Changing an antibody against a Chryseobacterium sorting-domain protein

The target is a T9SS type A sorting domain-containing protein from Chryseobacterium scophthalmum.

Target sequence: MILYNNPNNGNFSLKGNILEKETCTIKLYDMTGKFIHSQTLEKNKSQNIYLKEKLIRGTYMVQVNDSKNNNLANIKMIVKN

Starting antibody Fv, numbered sequentially along each chain: VH: EVKLVESEGGLVQPGSSMKFSCTASGFTLSDYGMAWVRQVPGKGLEWVANIDEVGGSTDYLDSLKSRFIISRDNAKNILYLQMSSLKSEDTATYYCARKYGFGGFKYWGQGTTLTVSS VL: DIVMTQSQKFMSTSVGDRVSVTCKASQNINSFVAWYQQKPGQSPKALIYSASKRASGVPDRFTGSGSGTDFTLTINNVQSEDLAYFCQQYYSSKYTFGGGTKLEIK

The two are predicted to dock like this:
């Protein structure tokens, strides 16, 4: 599972074999574990994430879950302005 | 300071119902997923239930699913556990816990003891 | 359900020692493991998440390692207050805990 670009401006993409096979979910958290954003990733579609709200510069965590709500990845994401 | 304070426990008879509340302070409850975890005296920890940030998704230990209900009131910063048809095996200390967002439980309450005895 | 096994229920040790507490998962859970400390009469305290990352405010004498099925919490410079340690998987949304390992401090 790859997140790009990293660093980014709060807009990013995900790539991985499982994303082509089943519907997954992402959740975005700040460093304290505060929930920021959730999004369903439909299989066989572009996995681009565009946030309406600007993120503060800093480190974030992207959690990716499979269709059974199992943890697939926790990815560190760096936001720069 | 993050604090989680469970309501007072008690001694109840089998078949009774009880509701615990957990008052959160030092953070906005709606920003975090929450859980209940219990511990039988002298034994390990057992996850009871979890609830997402807005209450749209809940999950339970399978054996408790028909008798226990987790809920939250984000406006009041309170988490709840409604327990019905209580059995002696439900005797435990119950902890309110805040999920670490991306894993585990960062903050735990002081615990509240439920005793179910005839 | 994913079973977390802490095979050592009790471990004898002394203040200042280095000890390793082990935890085994019944399936591959990648690195989705947390560790907790519990002192008598207190609630659990978070030590480690993601198998190896220290929670905020946790001293560096606590280190976590492992991935897949085998995980270790290493405690350097054991204190007189160090008592019980639990592992927990969060790979599944149906969380499970190890049975715990109690240190018996001499």
């Amino acid at each position: 599972m790859i997140l790009y670009n990293n660093p980014n401006n709060g807009n990013f993409s995900l790539k991985g074999n499982i994303l082509e096979k089943e519907t997954c979910t992402i959740k975005l958290y700040d460093m304290t574990g505060k929930f920021i954003h959730s999004q369903t990733l439909e299989k066989n579609k572009s996995q681009n994430i565009y946030l309406k709200e600007k993120l503060i510069r800093g480190t974030y965590m992207v959690q990716v879950n499979d269709s059974k709500n199992n943890n697939l990845a926790n990815i560190k994401m760096i936001v720069k302005n | 300071e993050v604090k989680l304070v469970e309501s007072e426990g008690g001694l109840v008879q089998p078949g009774s119902s009880m509701k615990f509340s957990c008052t959160a302070s030092g953070f906005t409850l709606s920003d975090y997923g929450m859980a209940w975890v219990r511990q039988v005296p002298g034994k390990g920890l057992e996850w009871v239930a979890n609830i997402d940030e807005v209450g749209g998704s809940t999950d339970y230990l399978d054996s408790l699913k028909s008798r226990f209900i987790i809920s939250r009131d984000n406006a009041k910063n309170i988490l709840y556990l409604q327990m019905s048809s209580l059995k002696s095996e439900d005797t435990a200390t119950y902890y309110c816990a805040r999920k670490y967002g991306f894993g585990g439980f960062k903050y735990w309450g002081q615990g509240t003891t439920l005793t179910v005895s005839s | 359900d994913i079973v977390m096994t802490q095979s050592q229920k009790f471990m004898s040790t002394s203040v200042g020692d280095r000890v390793s507490v082990t935890c085994k998962a019944s399936q591959n859970i990648n690195s989705f493991v947390a560790w907790y400390q519990q002192k008598p009469g207190q609630s659990p305290k978070a030590l480690i998440y993601s198998a190896s990352k220290r929670a905020s405010g946790v001293p560096d004498r606590f280190t976590g390692s492992g991935s897949g099925t085998d995980f270790t919490l290493t405690i350097n410079n054991v204190q007189s207050e160090d008592l019980a340690y639990f592992c927990q998987q969060y790979y599944s949304s149906k969380y499970t805990f190890g049975g715990g390992t109690k240190l018996e401090i001499k």

All structures and effects described here are computed predictions that have not been checked by experiment.

The first mutant, heavy-chain Y100I + F102R with light-chain S92K, is predicted to be strongly deleterious relative to the starting antibody, our initial baseline. Of the original residues, only heavy-chain F102 has substantial contacts, resting against target M61 and hydrogen bonding through its backbone to target N74. The mutant cannot be placed reliably on the target, so the responsible change is unclear.

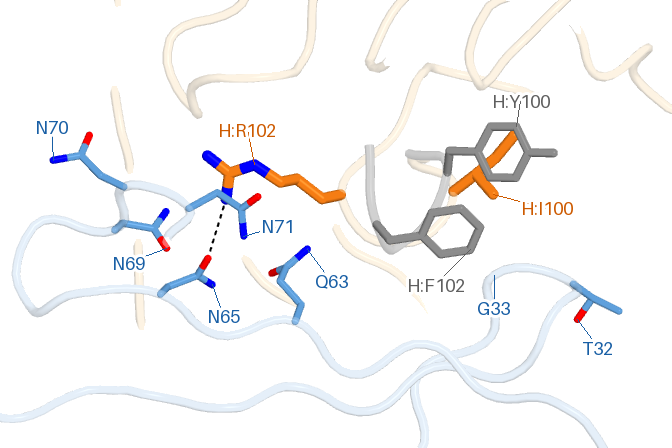
Heavy-chain F102R and Y100I near target T32, G33, Q63 and N71, with old side chains gray, new ones orange and target residues blue. Here and below, any dashes link polar atoms that lie close in one sampled model; the discussion ignores those that don't recur across predictions.

Heavy-chain Y32E + E53N is also predicted to be strongly deleterious. In the baseline, heavy-chain Y32 hydrogen bonds to target T32 and covers target G33 and K34, while heavy-chain E53 lies against target F35. No dependable binding mode emerges for the mutant. Both changes shrink side chains that touch this target loop, which may leave it poorly supported.

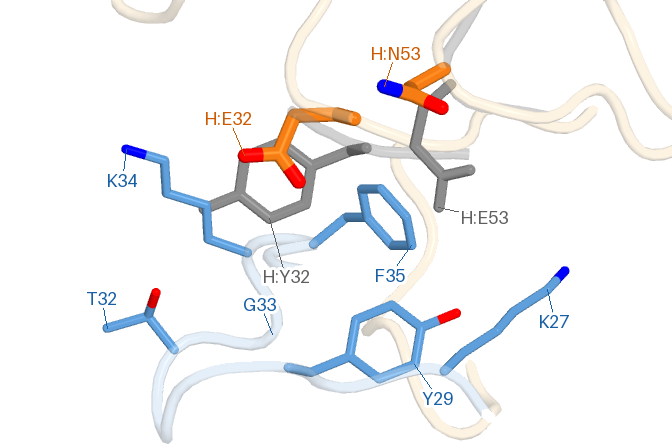
Heavy-chain Y32E and E53N beside target T32, G33, K34 and F35.

For light-chain F32V + S50N, the predicted effect is neutral. Light-chain F32 spans target N71 through N74, whereas valine reaches only N71. Light-chain position 50 grazes target N74 either way. A new hydrogen bond from light-chain N30 to the target L72 backbone may offset the lost packing, and the phenylalanine appears dispensable.

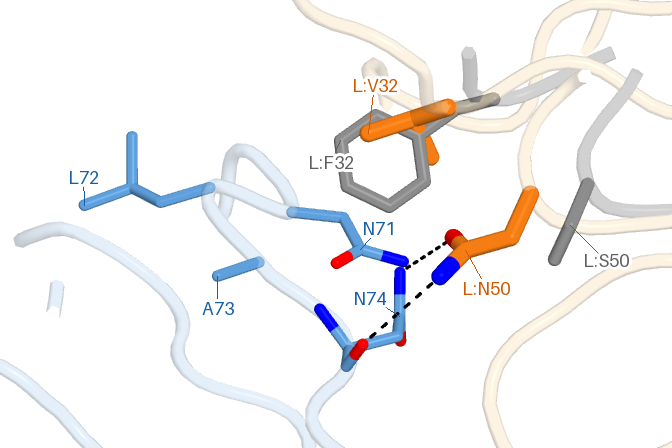
Light-chain F32V and S50N with target N71, L72, A73 and N74.

Heavy-chain Y32F + Y100W with light-chain S93N is likewise predicted to be neutral. Without its hydroxyl, heavy-chain position 32 loses the hydrogen bond to target T32 but still covers target G33 and K34, suggesting that the ring matters more. Heavy-chain W100 only skims target G33, and light-chain N93 sits closer against target N69 than serine does.

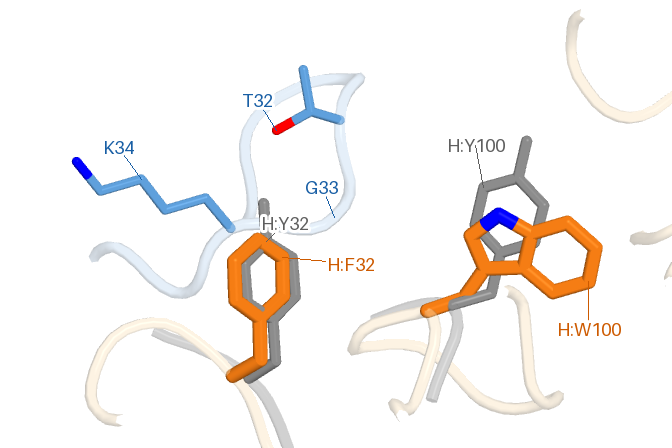
Heavy-chain Y32F and Y100W next to target T32, G33 and K34.

Combining heavy-chain Y32N with light-chain Y91I is predicted to be highly deleterious, and leaves the placement of the antibody uncertain. Light-chain Y91 normally lies against target N70 and N71, with a backbone-to-backbone hydrogen bond to N71. This mutant removes aromatic rings from two separate patches of the interface, and either loss could be to blame.

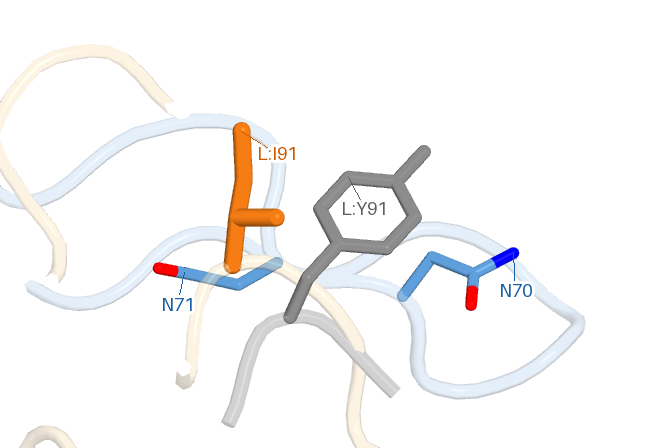
Light-chain Y91I with target N70 and N71.

Light-chain F32N + K53Y is predicted to be beneficial. Asparagine at light-chain position 32 trades broad packing for hydrogen bonds to target N71, including its backbone, and target N74. An amide can both donate and accept hydrogen bonds, which suits this asparagine-rich surface. Light-chain Y53 rests against target K76, where the original lysine has no lasting contact. Hydrogen bonds also appear between the heavy-chain F102 backbone and target Q63, and between light-chain N30 and the target L72 backbone. This mutant becomes the baseline.

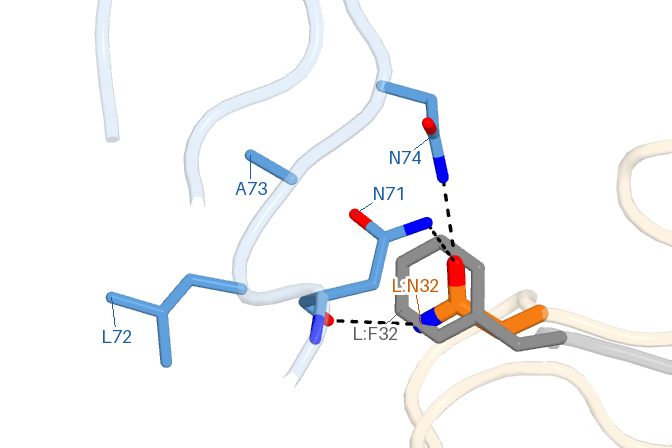
Light-chain F32N among target N71, L72, A73 and N74.

Adding heavy-chain Y32F with light-chain Y53D + Y91N is predicted to be deleterious. Light-chain D53 forms a salt bridge with target K76, but light-chain N91 keeps only its backbone bond to target N71 and gives up the ring's packing. Heavy-chain G101 loses a hydrogen bond to target Y29, and light-chain N32 loses one to the target N71 backbone. Since heavy-chain Y32F was tolerated earlier, the light-chain changes are the likelier cause.

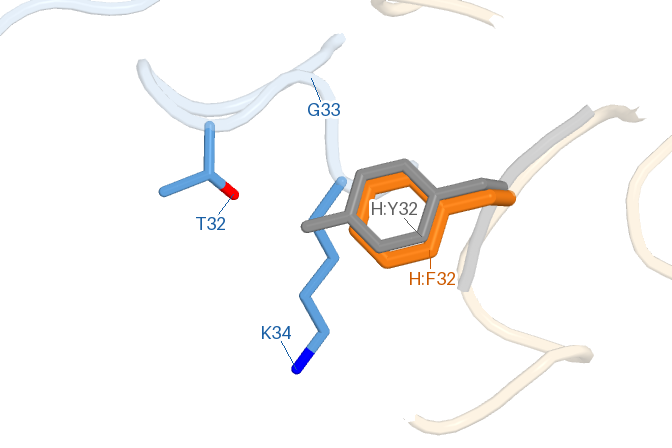
Heavy-chain Y32F against target T32, G33 and K34.

Heavy-chain E53D with light-chain Y91Q gives a large deleterious effect in the predictions. The shorter heavy-chain D53 hardly reaches target F35. Light-chain Q91 adds a hydrogen bond to the target N71 backbone but no longer packs against target N70 and N71, and light-chain N30 and N32 lose bonds to the target backbone. One new polar contact apparently cannot repay these losses.

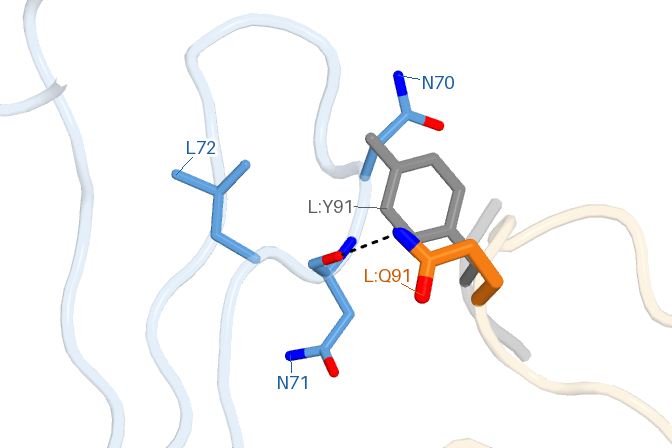
Light-chain Y91Q near target N70, N71 and L72.

Heavy-chain F102Q with light-chain S93K is predicted to be beneficial. Heavy-chain Q102 leaves target M61, keeps the backbone bond to target Q63, hydrogen bonds to target Q63, N65 and N71, and packs against target K27 and Y29. An amide again seems well matched to a cluster of amides. Light-chain K93 reaches further than serine, bonding to target N71 and the N69 backbone. Heavy-chain Y100 now engages target M31 through G33, although the contacts of heavy-chain G101 with target Y29 and light-chain Y53 with target K76 fade. Both changes enter the baseline.

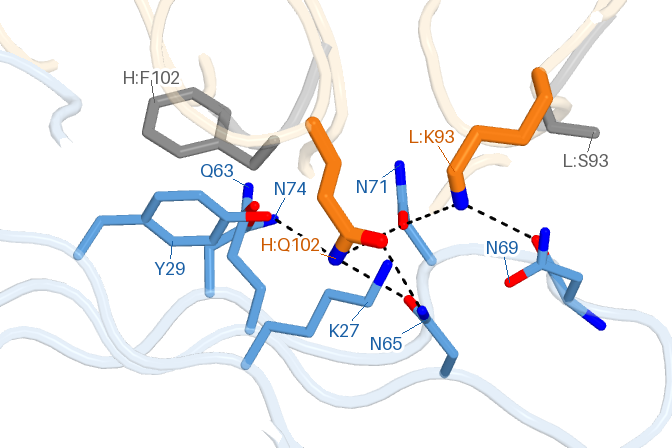
Heavy-chain F102Q and light-chain S93K with target K27, Y29, Q63, N65, N69 and N71.

The mutant heavy-chain Y100N + G101S with light-chain Y91Q is predicted to be strongly deleterious. The antibody shifts on the target. Heavy-chain S101 bonds to the backbone of target D30 and M31, and heavy-chain D52 and E53 form salt bridges with target K27. However, heavy-chain N100 largely withdraws from target T32 and G33, heavy-chain Q102 loses its backbone bond to target Q63, and light-chain Q91 disengages. New contacts can be misleading when they displace established ones.

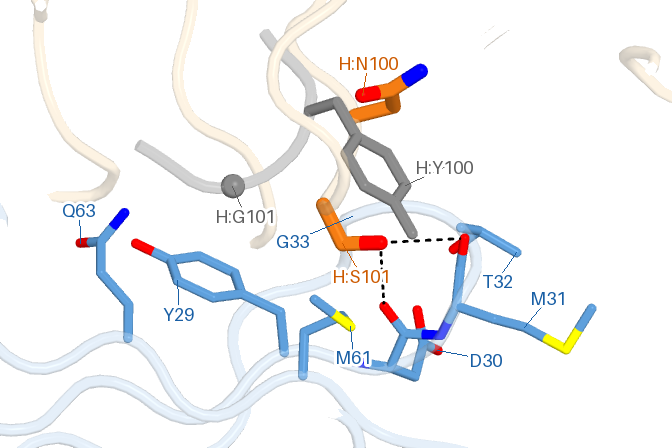
Heavy-chain G101S and Y100N near target Y29 through G33, M61 and Q63.

Light-chain Y90T + Y91F + S92T is predicted to be beneficial. Light-chain F91 preserves the packing on target N70 and N71 and the backbone bond to N71, so the hydroxyl looks unnecessary. Both threonines make only glancing contact, and light-chain position 90 loses its backbone bond to target N71. Heavy-chain Q102 exchanges packing on target K27 and Y29 for a bond to the target N69 backbone, heavy-chain Y100 loses its bond to target M31, and light-chain K93 approaches the like-charged target K27. These contacts do not clearly explain the gain. All three changes are carried forward.

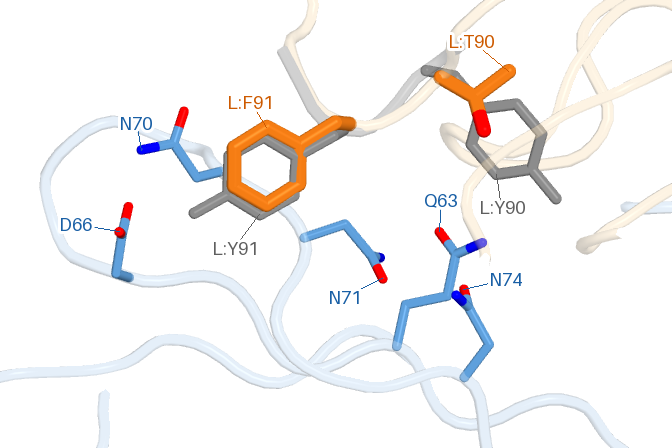
Light-chain Y91F and Y90T with target Q63, N70, N71 and N74.

Heavy-chain D31Y + G101R is predicted to be highly deleterious. Heavy-chain Y31 retains packing on target K34 and the backbone bond to target F35, but cannot form the aspartate's salt bridge with K34. Heavy-chain R101 reaches target M31 and M61, while its neighbor Y100 loses packing on target M31 and T32. The lost charge pair and crowding at the former glycine are both plausible causes.

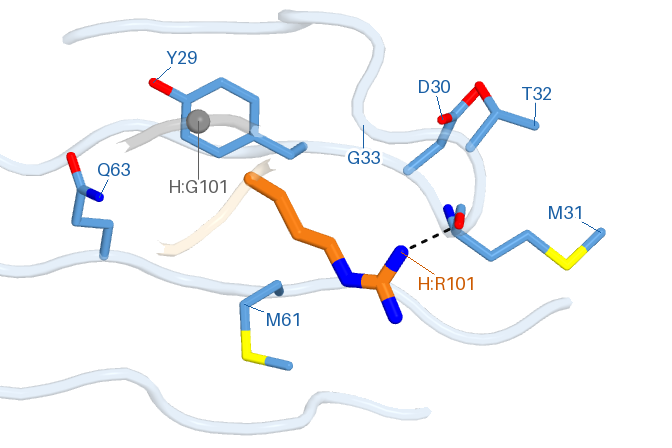
Heavy-chain G101R beside target Y29, M31, M61 and Q63.

Heavy-chain D31I + R98S with light-chain F91T is also predicted to be strongly deleterious, with no reliable arrangement of the complex. The changes remove the groups behind the salt bridge to target K34, the hydrogen bond from heavy-chain R98 to the target T32 backbone, and the aromatic packing on target N70 and N71. Their separate costs are unknown.

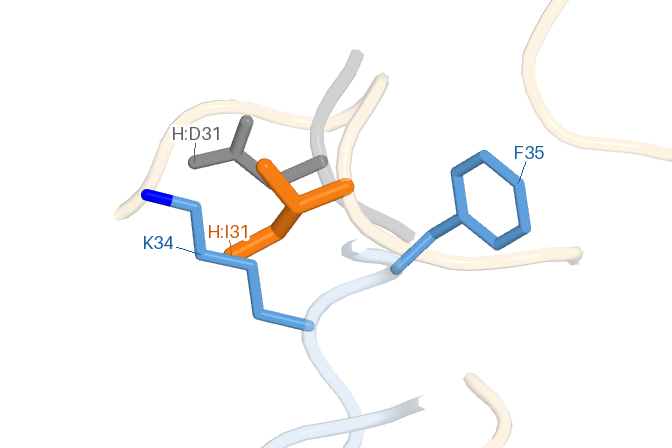
Heavy-chain D31I, overlaid on the baseline's pose, with target K34 and F35.

For heavy-chain G101V with light-chain K93T, the prediction is again strongly deleterious. Heavy-chain V101 gains no substantial contact, and light-chain T93 pulls back from target N69. Heavy-chain Q102 loses its hydrogen bonds to target Q63, N65 and N69. Serine, arginine and valine at heavy-chain position 101 all accompany large setbacks, so the loop may depend on glycine's small size or backbone freedom.

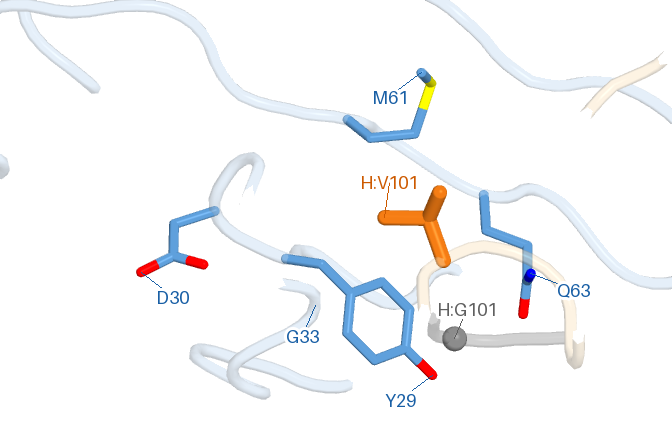
Heavy-chain G101V near target Y29, G33, M61 and Q63.

Heavy-chain Q102N + G103T with light-chain K93L is predicted to be neutral. The shorter heavy-chain N102 concentrates on target Q63 and no longer bonds to target N65 or N69, while heavy-chain T103 brushes target Q63 and N74. Light-chain L93 keeps the packing on target N69 without placing a positive charge near target K27. Gains and losses may cancel, and the baseline stands.

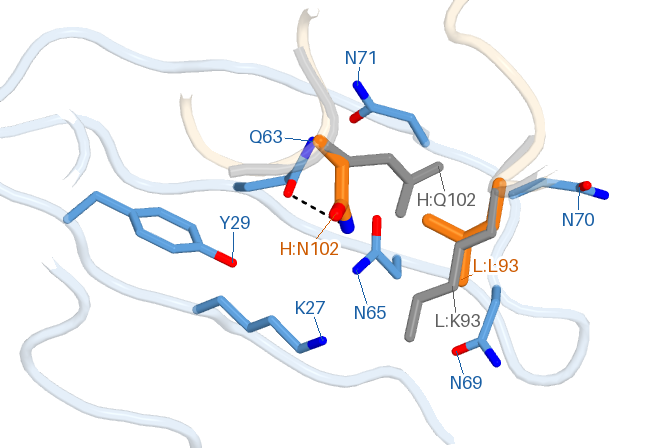
Heavy-chain Q102N and light-chain K93L with target K27, Q63, N65 and N69.

Heavy-chain Y100V with light-chain T90F is predicted to be deleterious. Heavy-chain Y100 covers target M31 through G33, but valine scarcely reaches G33. Light-chain F90 restores a backbone bond to target N71, yet light-chain N32 loses its packing there, and heavy-chain Q102 moves from target N69 toward K27 and Y29. Valine may be too short to replace the ring's contacts with others.

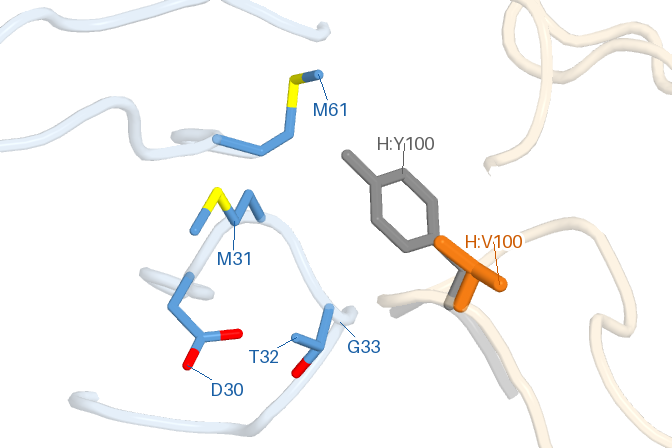
Heavy-chain Y100V with target M31, T32, G33 and M61.

Heavy-chain Y100L + K106N with light-chain Y53W is predicted to be beneficial. Heavy-chain L100 also leaves the target loop, but finds a hydrophobic partner in target M61. Heavy-chain N106 hydrogen bonds to the target T32 backbone, and the broad ring of light-chain W53 covers target M61, N74, I75 and K76. Neither position has a persistent contact in the baseline. Light-chain N30 and N32 also gain bonds to target N71. Any of the three changes may contribute, and together they form the new baseline.

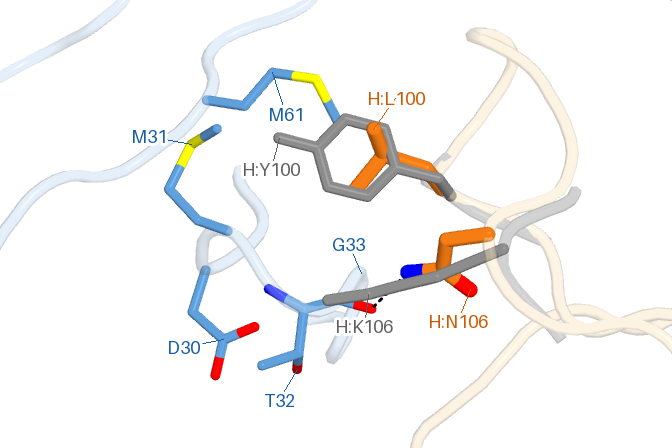
Heavy-chain Y100L and K106N near target M31, T32, G33 and M61.

Heavy-chain G103N + N106S is predicted to be neutral. Heavy-chain N103 gains a hydrogen bond to target Q63, which glycine only grazes, while the shorter heavy-chain S106 loses the bond to target T32. The exchange appears even, and neither change is kept.

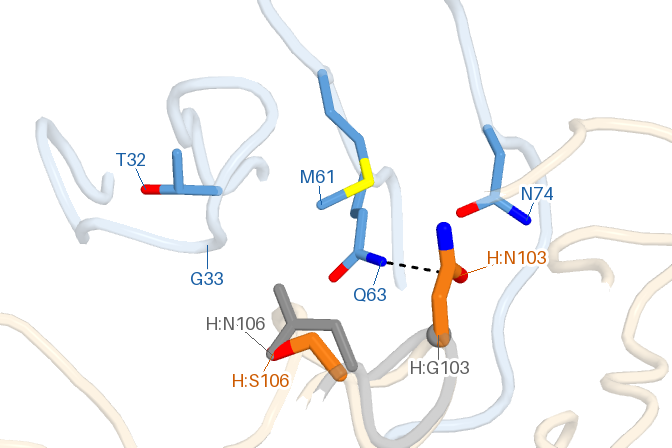
Heavy-chain G103N and N106S with target T32, G33 and Q63.

The best design overall carries heavy-chain Y100L + F102Q + K106N and light-chain F32N + K53W + Y90T + Y91F + S92T + S93K. It is predicted to be a large improvement over the starting antibody, with a confidently modelled interface.

Final sequence: VH: EVKLVESEGGLVQPGSSMKFSCTASGFTLSDYGMAWVRQVPGKGLEWVANIDEVGGSTDYLDSLKSRFIISRDNAKNILYLQMSSLKSEDTATYYCARKLGQGGFNYWGQGTTLTVSS VL: DIVMTQSQKFMSTSVGDRVSVTCKASQNINSNVAWYQQKPGQSPKALIYSASWRASGVPDRFTGSGSGTDFTLTINNVQSEDLAYFCQQTFTKKYTFGGGTKLEIK

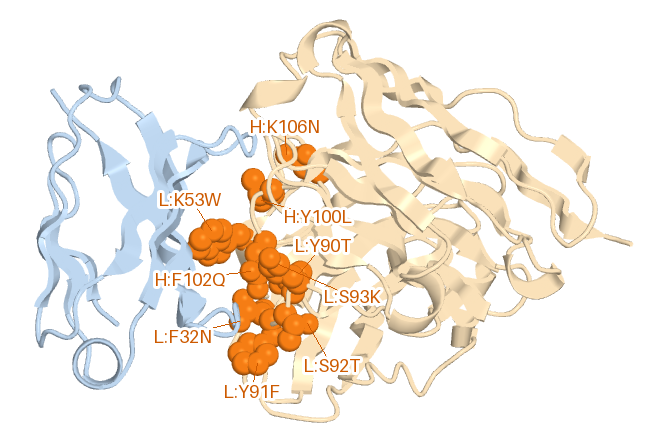
The final complex, with the target pale blue, the antibody pale orange and changed side chains as orange spheres.

Because every mutant combines changes, preferences at single positions remain inferences. Along target T32 through F35, the predictions favor keeping the original heavy-chain contacts: acidic D31 for target K34, an aromatic ring at position 32, E53 against target F35 and R98 bonded to the target T32 backbone.

The amide-rich surface from target Q63 to N74 favors amides at heavy-chain position 102 and light-chain position 32, together with an aromatic ring at light-chain position 91. Lysine or leucine at light-chain position 93 can cover target N69. Around target M61, the predictions favor hydrophobic packing from heavy-chain L100 and light-chain W53.

They argue against replacing heavy-chain G101, removing the rings at heavy-chain position 32 or light-chain position 91, and pursuing a new salt bridge or hydrogen bond at the expense of existing contacts.